Editing an antibody Fv against a HigB family toxin

A binder to this site on the Hymenobacter HigB family toxin, part of a type II toxin-antitoxin system, had to reconcile several kinds of chemistry. Aromatic rings lay among acidic and basic side chains and exposed backbone, so covering the nonpolar surface also meant finding partners for polar groups that would lose their water. All structures and binding effects described here came from computation, and none was measured.

Target sequence: MVVLAKAAVKEAAIRYPSCAKALNEWYDVTRAANWKDFLAVKQTYRNTDYVAPDRLVFDVCGNRLRVITLVHFSTRTLYILFIGTHADYDKLDVSAL

Starting Fv: VH: EVKLVESEGGLVQPGSSMKFSCTASGFKFSYSNMAWVRQVPGKGLEWVANIYGIDGYADYLDSLKSRFIISRDNAKNILYLQMSSLKSEDTATYYCARREAFRGFDYWGQGTTLTVSS VL: DIVMTQSQKFMSTSVGDRVSVTCKASQNIYTELAWYQQKPGQSPKALIYSADRRFSGVPDRFTGSGSGTDFTLTINNVQSEDLAYFCQQYQGLPYTFGGGTKLEIK

Backbone model:
């Protein structure tokens, strides 16, 4: 997948240093993946969830972090919208990101 | 106003099949995550299955996935539960529910009762 | 599977009272907990998500608290109806519910 932007992962790894390895792994696995549909995502990350119309919500670092992306399966592209704790996630209107 | 209306329930014999439908209105059904949850008499609530608003992917309670199929018709705004090889322990009230990602079930139908008895 | 335990199946109370319903998870679920209300002969109604956040249209007399494994629903100004309260975790599949707590109104 094309994952935009790596800078967001690098900044999150600095903010959450105990999760830096997990965040970098998520980025590397996702960038190497060729997800054609949501089934393919769930085969890689079973706990991934969906918010209408086109958001994916990933559980990273043993459920400590949420990564929210836009997804365009036709172009194999993800846009990182948010990386934060699940407590911070709970305050969001994810569909408005 | 979000509205979920399950089809009429029934009394069936063990080994029978049954299909419930849930008609949805008041929201964009085709992009919504939907679920079935059942309430067994004298027990609590039990999650049965999810279907996602994207690609129609489904998750199942492991003990039910060989016999139960969740599906949807987005053109008609209908959620389905196909149940086969029914057992007495499948006797319950079945609820159609809407699910928000990592936020539980925000809207529930009125429920429909399945009785499996010889 | 994450087991959700509501140790009090019944609680006696009176109209206008303040009551606390407890729920315990068998493992850390962070704040991934919802509370539901069920009236006799009716379907569940959503009250709380994320342990402490009210769903739209839920009165502020319902407050949720807790994190990790120990959670509380506090109900102020209890109404005159027989009501049951259920907790539910959504941290992981399968989603699981507590056995419920029924308020017995005097």
């Amino acid at each position: 997948m094309v994952v935009l932007a790596k800078a967001a992962v690098k900044e999150a790894a600095i903010r959450y240093p105990s999760c830096a390895k997990a965040l970098n792994e998520w980025y590397d696995v996702t960038r190497a993946a060729n997800w054609k549909d949501f089934l393919a995502v769930k085969q890689t990350y079973r706990n991934t969830d969906y918010v209408a119309p086109d958001r994916l919500v990933f559980d990273v670092c043993g459920n400590r972090l949420r990564v929210i992306t836009l997804v365009h399966f036709s172009t194999r592209t993800l846009y990182i919208l948010f990386i934060g704790t699940h407590a911070d996630y709970d305050k969001l209107d994810v569909s408005a990101l | 106003e979000v509205k979920l209306v399950e089809s009429e329930g029934g009394l069936v014999q063990p080994g029978s099949s049954m299909k419930f439908s849930c008609t949805a209105s008041g929201f964009k059904f085709s992009y919504s995550n939907m679920a079935w949850v059942r309430q067994v008499p004298g027990k609590g609530l039990e999650w049965v299955a999810n279907i996602y608003g994207i690609d129609g992917y489904a998750d199942y309670l492991d003990s039910l996935k060989s016999r139960f199929i969740i599906s949807r018709d987005n053109a008609k705004n209908i959620l389905y539960l196909q149940m086969s090889s029914l057992k007495s322990e499948d006797t319950a009230t079945y609820y159609c529910a809407r699910r928000e990602a990592f936020r539980g079930f925000d809207y529930w139908g009125q429920g429909t009762t399945l009785t499996v008895s010889s | 599977d994450i087991v959700m335990t509501q140790s009090q199946k019944f609680m006696s109370t009176s109209v206008g009272d303040r009551v606390s319903v407890t729920c315990k998870a068998s493992q850390n679920i962070y704040t991934e907990l919802a509370w539901y209300q069920q009236k006799p002969g009716q379907s569940p109604k959503a009250l709380i998500y994320s342990a402490d956040r009210r769903f739209s249209g839920v009165p502020d007399r319902f407050t949720g608290s807790g994190s990790g494994t120990d959670f509380t629903l506090t109900i102020n100004n209890v109404q005159s109806e027989d009501l049951a309260y259920f907790c539910q975790q959504y941290q992981g599949l399968p989603y699981t519910f507590g056995g419920g707590t029924k308020l017995e109104i005097k």

Binder residues carry H: for the heavy chain or L: for the light chain, each numbered sequentially, while unprefixed residues belong to the target. Each round edited the best design so far, the parent sequence, and was judged against it.

Round 1. H:Y31D, in CDR-H1, was predicted to be beneficial. The tyrosine had rested against Ala52 in a target loop, and the smaller, charged aspartate kept that contact, so the ring appeared dispensable. Elsewhere, H:Arg103 lost a hydrogen bond to the Tyr89 backbone. These contacts did not explain the gain. The edit entered the parent sequence.

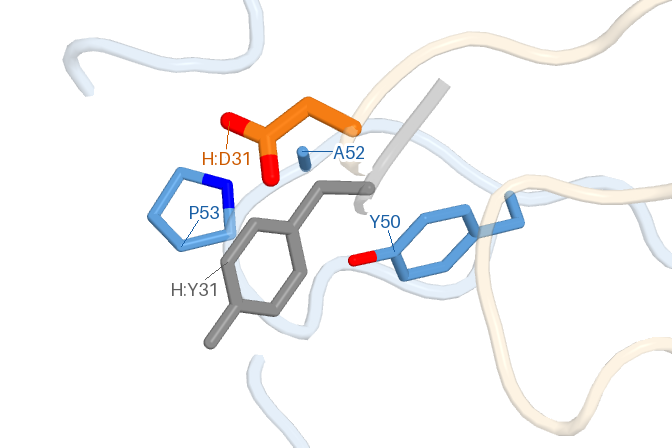
H:Y31D beside Tyr50, Ala52 and Pro53, with the old side chain gray, the new one orange and target residues blue. Only one of the repeated predictions is pictured each time, with dashes for its possible hydrogen bonds; the text follows the consensus of the predictions, so the two can differ.

Round 2. H:F102L, H:R103Y and L:E32I were strongly disfavored by the calculation. In the parent's CDR-H3, H:Phe102 had lain against Asp49, Val57, Arg66 and Tyr89, while H:Arg103 hydrogen-bonded to the Leu92 backbone. From CDR-L1, L:Glu32 had formed a salt bridge with Arg66 and a hydrogen bond with His86. The variant could not be placed reliably on the target. Removing both a flat ring and a countercharge from around Arg66 may have been costly, although no edit was isolated.

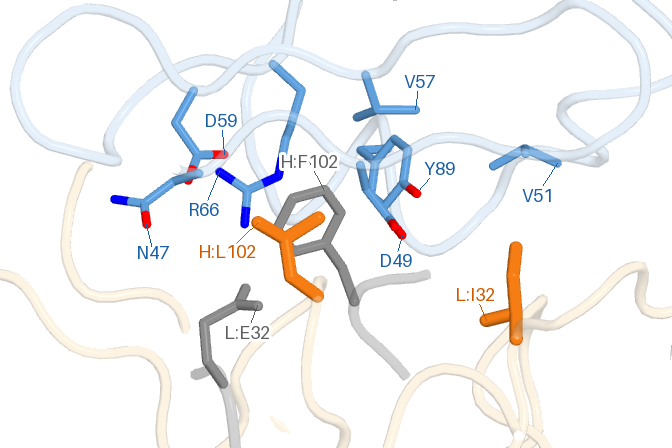
H:F102L and L:E32I with Asp49, Val57, Arg66 and Tyr89.

Round 3. Together, H:I54A, H:R103G and L:Y30L were predicted to diminish binding sharply. H:Ile54 in CDR-H2 had covered Phe38 and Tyr50, and L:Tyr30 in CDR-L1 had met Asn63 and His86 while bonding to the Gly62 backbone. No dependable complex emerged. Alanine offered less nonpolar surface, leucine lacked the ring and hydroxyl, and glycine removed the side chain that reached Leu92, so any of the three could have contributed.

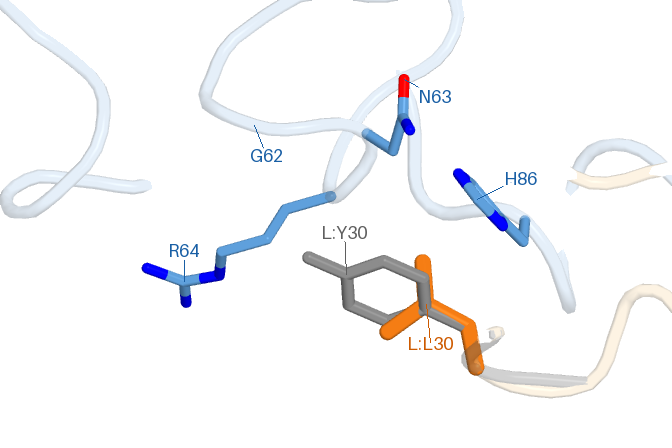
L:Y30L laid onto the parent's pose near Gly62, Asn63, Arg64 and His86.

Round 4. H:A101D, in CDR-H3, was predicted to be highly deleterious. The alanine had sat against Asp49, with its backbone hydrogen-bonded to Tyr89. The variant's binding geometry was uncertain, but the likely difficulty was a larger, negative side chain forced up against the target's own carboxylate.

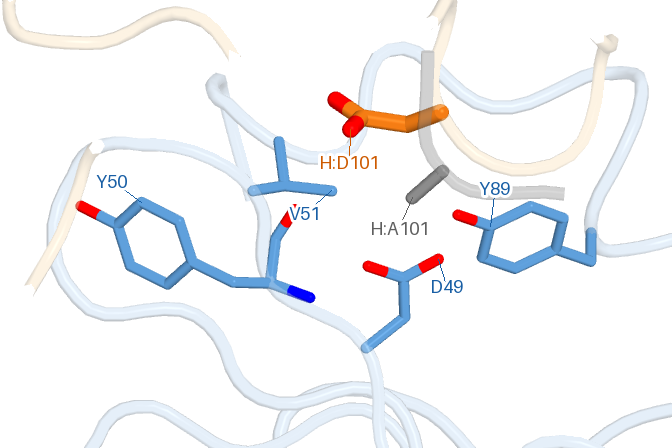
H:A101D superimposed on the parent's pose beside Asp49, Tyr50, Val51 and Tyr89.

Round 5. The calculation heavily disfavored H:N33E, H:D59T and H:F102I in combination. H:Asn33 in CDR-H1 had hydrogen-bonded to the strand backbone at Tyr50, and H:Asp59 in CDR-H2 had paired with Lys42. The edits brought an acid near Asp49, removed the lysine's countercharge and replaced the ring at H:102 with a branched aliphatic group. Each was a plausible liability, but there was no trustworthy complex in which to examine them.

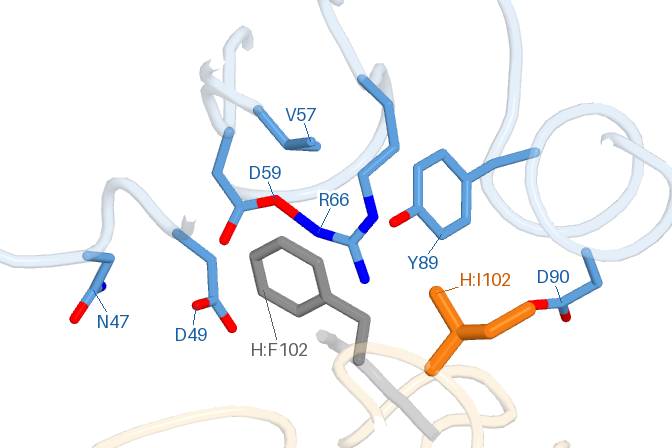
H:F102I laid onto the parent's pose among Asp49, Val57, Arg66 and Tyr89.

Round 6. H:G53I, H:I54V and L:T31N were predicted to diminish binding. Where H:Gly53 had only grazed Tyr50, isoleucine contacted Tyr50 and Ala52. H:Val54 still met Phe38 and Tyr50, and L:Asn31 turned a marginal contact with Asp90 into a hydrogen bond. H:Asp55, however, lost its packing against Phe38. The bulkier residue at H:53 may have shifted CDR-H2, and the added contacts did not earn the set a place in the parent sequence.

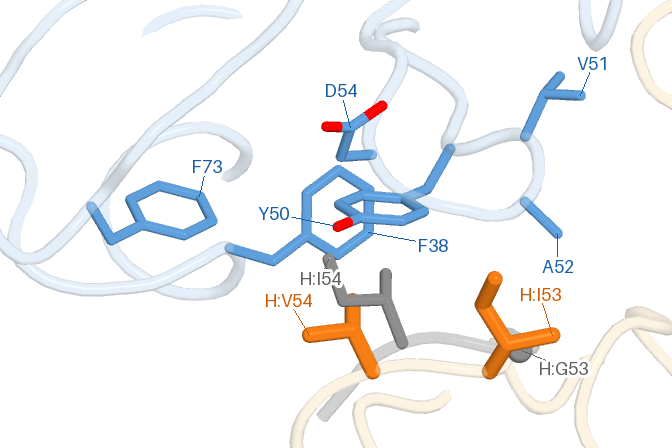
H:G53I and H:I54V with Phe38, Tyr50, Ala52 and Phe73.

Round 7. H:I54V, H:Y57S and H:R99V were predicted to be severely deleterious. H:Tyr57 in CDR-H2 had spread across the helical residues Phe38, Leu39 and Lys42, and H:Arg99 in CDR-H3 had formed a salt bridge with Asp49. The variant found no well-defined placement. Since valine at H:54 had preserved its contacts in round 6, the missing ring or positive charge seemed the likelier cause.

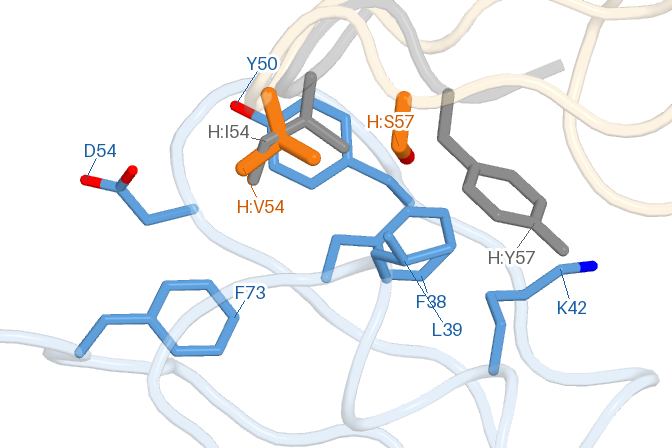
H:I54V and H:Y57S with Phe38, Leu39, Lys42 and Tyr50.

Round 8. Combining H:Y52L, H:D59V and L:Y30W was strongly disfavored by the calculation. H:Tyr52 in CDR-H2 had contacted Phe38, Lys42 and Asp49 and hydrogen-bonded to that lysine, which H:Asp59 also held. The aliphatic replacements could supply neither polar interaction, possibly leaving Lys42 covered but unsatisfied. Tryptophan also added bulk where L:Tyr30 had met the Gly62 loop. The new contacts could not be assigned with confidence.

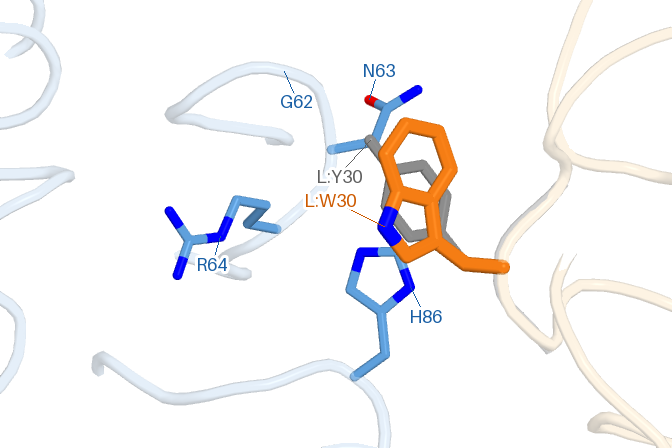
L:Y30W superimposed on the parent's pose near Gly62, Asn63, Arg64 and His86.

Round 9. H:G53M, H:I54W and H:A101N were predicted to diminish binding greatly. All three enlarged residues at the interface: the first beside Tyr50, the second against Phe38 and Tyr50, and the third against Asp49. Crowding was a reasonable inference, though the modelled arrangement was too uncertain to confirm it.

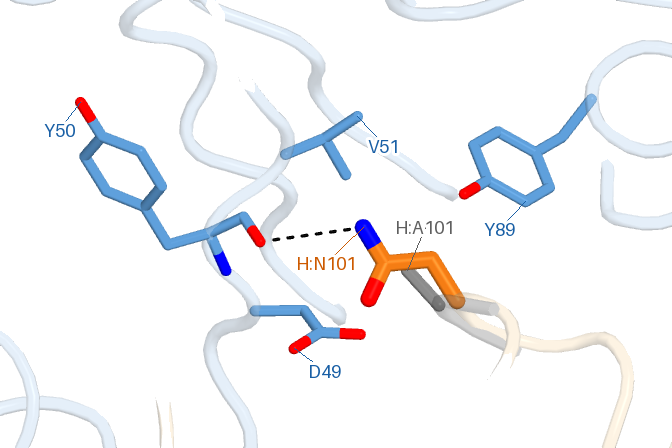
H:A101N with Asp49, Tyr50, Val51 and Tyr89.

Round 10. The calculation disfavored H:I54D, H:D55E and L:Q91N. H:Asp54 exchanged nonpolar contact with two rings for a hydrogen bond to Tyr50. H:Asp55 had touched Phe38 and bonded to its backbone despite the nearby Asp37, whereas the longer glutamate made no lasting contact. In CDR-L3, L:Gln91 had only brushed Asn63, while asparagine hydrogen-bonded to it and, through its backbone, to Asn47. Among other shifts, L:Glu32 lost its bond to His86. The losses around Phe38 probably outweighed the new polar contacts.

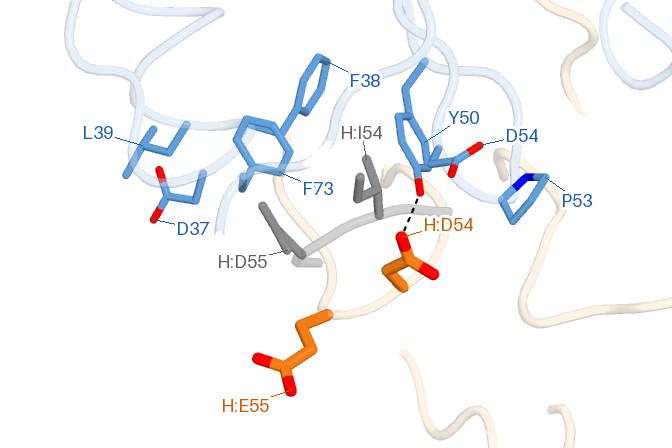
H:I54D and H:D55E with Asp37, Phe38, Leu39 and Tyr50.

Round 11. H:D55I, H:A101G and L:Y30D were predicted to be highly deleterious. Isoleucine could not reproduce the aspartate's bond to the Phe38 backbone, glycine removed the methyl group against Asp49, and L:Asp30 lacked the ring that had met Asn63 and His86. With no credible docked structure, these possible causes remained unresolved.

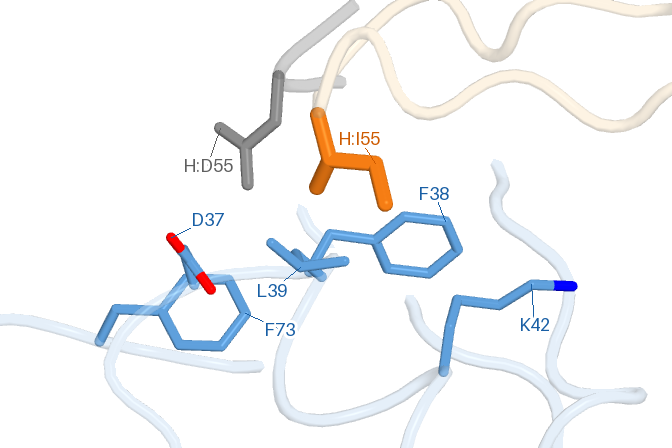
H:D55I laid onto the parent's pose beside Asp37, Phe38, Leu39 and Lys42.

Round 12. With H:G53A, H:D59L and L:E32F, binding was predicted to diminish steeply. Alanine added just a methyl group near Tyr50, but the other edits replaced the acidic partners of Lys42 and Arg66 with hydrophobic groups. The Fv could not be positioned with confidence, and the loss of those salt bridges seemed the likeliest reason.

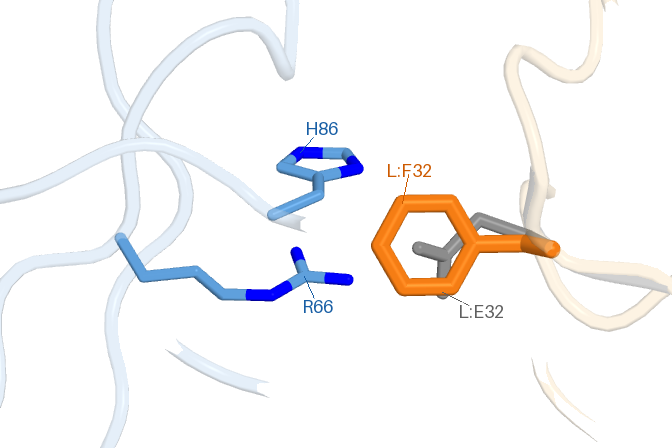
L:E32F superimposed on the parent's pose beside Arg66 and His86.

Round 13. H:N33A was strongly disfavored by the calculation. The hydrogen bond to the Tyr50 backbone disappeared, and alanine made no persistent contact in its place. H:Tyr52 also lost contact with Asp49, while L:Tyr30 gained one with Gly62. This single edit suggested that the short amide both satisfied the target's strand backbone and helped to seat the neighboring binder residues.

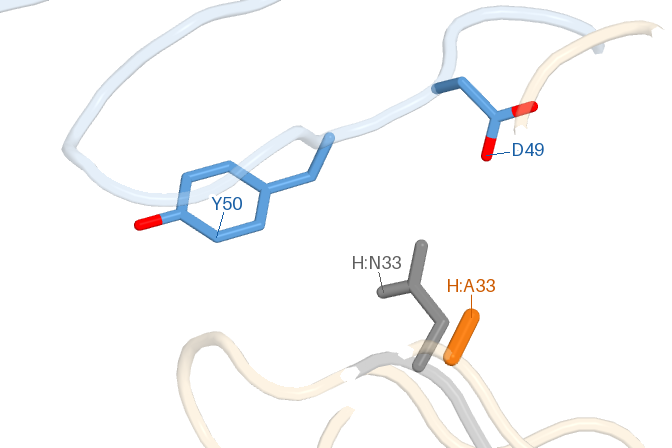
H:N33A with Asp49 and Tyr50.

Round 14. H:G53A, L:Q91S and L:G92N were predicted to boost binding. H:Ala53 settled against Tyr50, which glycine had scarcely reached. L:Ser91 replaced a glancing contact with a hydrogen bond to Asn63 and bonded through its backbone to Asn47. L:Asn92 also bonded to Asn47, from a previously unengaged position. Elsewhere, H:Arg103 regained the Tyr89 backbone, while L:Glu32 lost its His86 hydrogen bond and came near the target's Asp59. Short polar groups plausibly suited the two target asparagines, although the credit could not be divided. All three edits were carried forward.

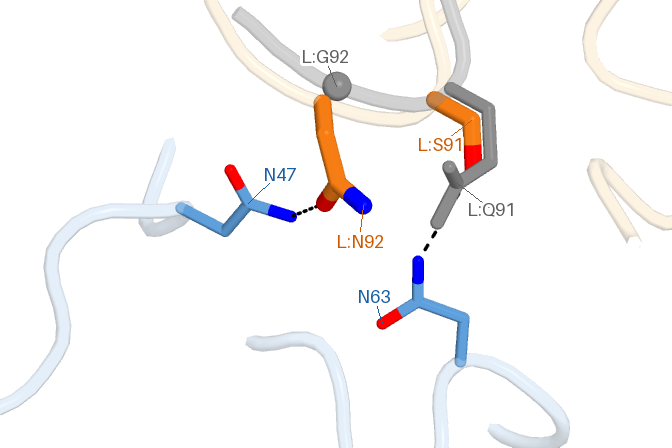
L:Q91S and L:G92N with Asn47 and Asn63.

Round 15. L:Y30F, L:F55Y and L:L93Y were predicted to be about neutral. Without the hydroxyl, L:Phe30 lost the Gly62 interactions but stayed against Asn63, Arg64 and His86. Neither residue at L:55, in CDR-L2, engaged the target, and L:Tyr93 in CDR-L3 merely added Arg46 to the leucine's faint contacts with Lys42 and Asn47. H:Arg103 again lost its bond to Tyr89. The hydroxyl at L:30 thus appeared expendable, but the parent sequence stayed unchanged.

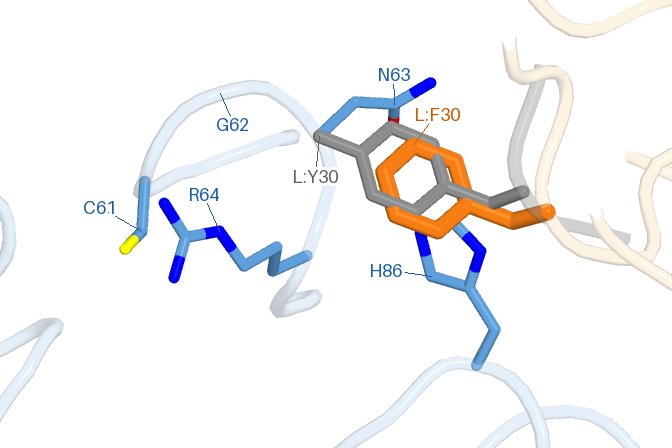
L:Y30F with Gly62, Asn63, Arg64 and His86.

Round 16. The calculation favored H:E100L, L:Y30F and L:L93Y, and all three were kept. L:Phe30 behaved as before, while L:Tyr93 now lay against Arg46, a suitable partner for an aromatic face. H:Arg103 lost a bond to the Asp90 backbone. Neither glutamate nor leucine at H:100, in CDR-H3, made a stable target contact. Comparison with round 15 pointed toward H:E100L, perhaps through loop conformation or reduced negative charge, but the absence of L:F55Y was a second difference.

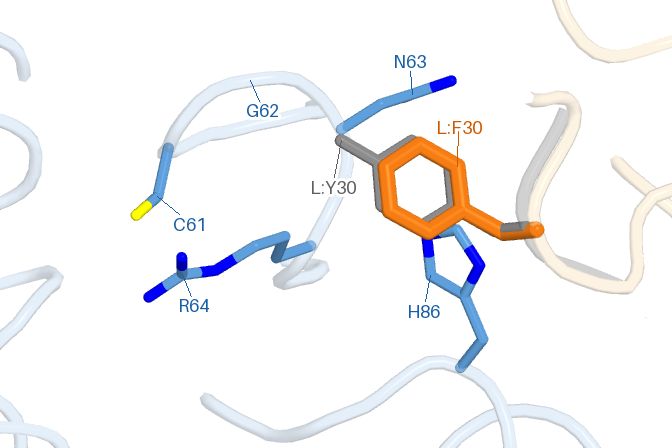
L:Y30F beside Cys61, Gly62, Asn63, Arg64 and His86.

The best design came from round 16 and carried H:Y31D, H:G53A, H:E100L, L:Y30F, L:Q91S, L:G92N and L:L93Y. The calculation strongly favored it over the starting Fv and modelled its interface with confidence.

Final Fv: VH: EVKLVESEGGLVQPGSSMKFSCTASGFKFSDSNMAWVRQVPGKGLEWVANIYAIDGYADYLDSLKSRFIISRDNAKNILYLQMSSLKSEDTATYYCARRLAFRGFDYWGQGTTLTVSS VL: DIVMTQSQKFMSTSVGDRVSVTCKASQNIFTELAWYQQKPGQSPKALIYSADRRFSGVPDRFTGSGSGTDFTLTINNVQSEDLAYFCQQYSNYPYTFGGGTKLEIK

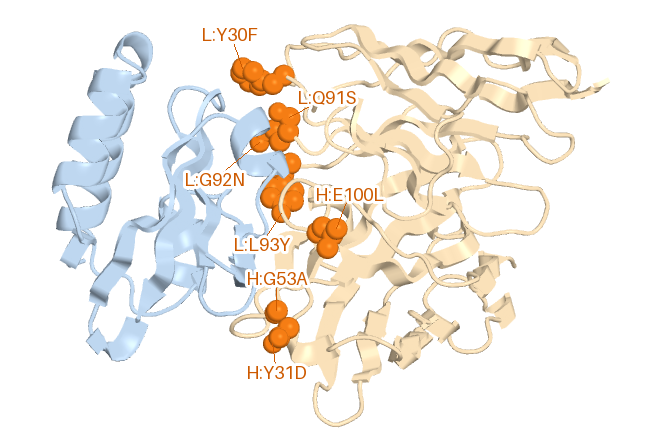
The whole final complex, with the target pale blue, the binder pale orange and side chains that differ from the start as orange spheres.

For this target, the predictions most clearly favored a hydrogen-bonding asparagine at H:33, facing the Tyr50 backbone, and a small, uncharged alanine at H:101, beside Asp49. Evidence from combined edits supported keeping three charge pairs: H:Asp59 with Lys42, H:Arg99 with Asp49, and L:Glu32 with Arg66. It also supported aromatic rings at H:52, H:57, H:102 and L:30, an aliphatic isoleucine at H:54, and the backbone-binding side chains of H:Asp55 and H:Arg103. Around that core, the predictions favored aspartate at H:31 and, as parts of sets, alanine at H:53, short polar residues at L:91 and L:92, tyrosine at L:93 and leucine at H:100. They argued against an acid at H:101, bulky residues at H:53, hydrophobic replacements for the salt bridges, and giving up the packing on Phe38 for extra hydrogen bonds.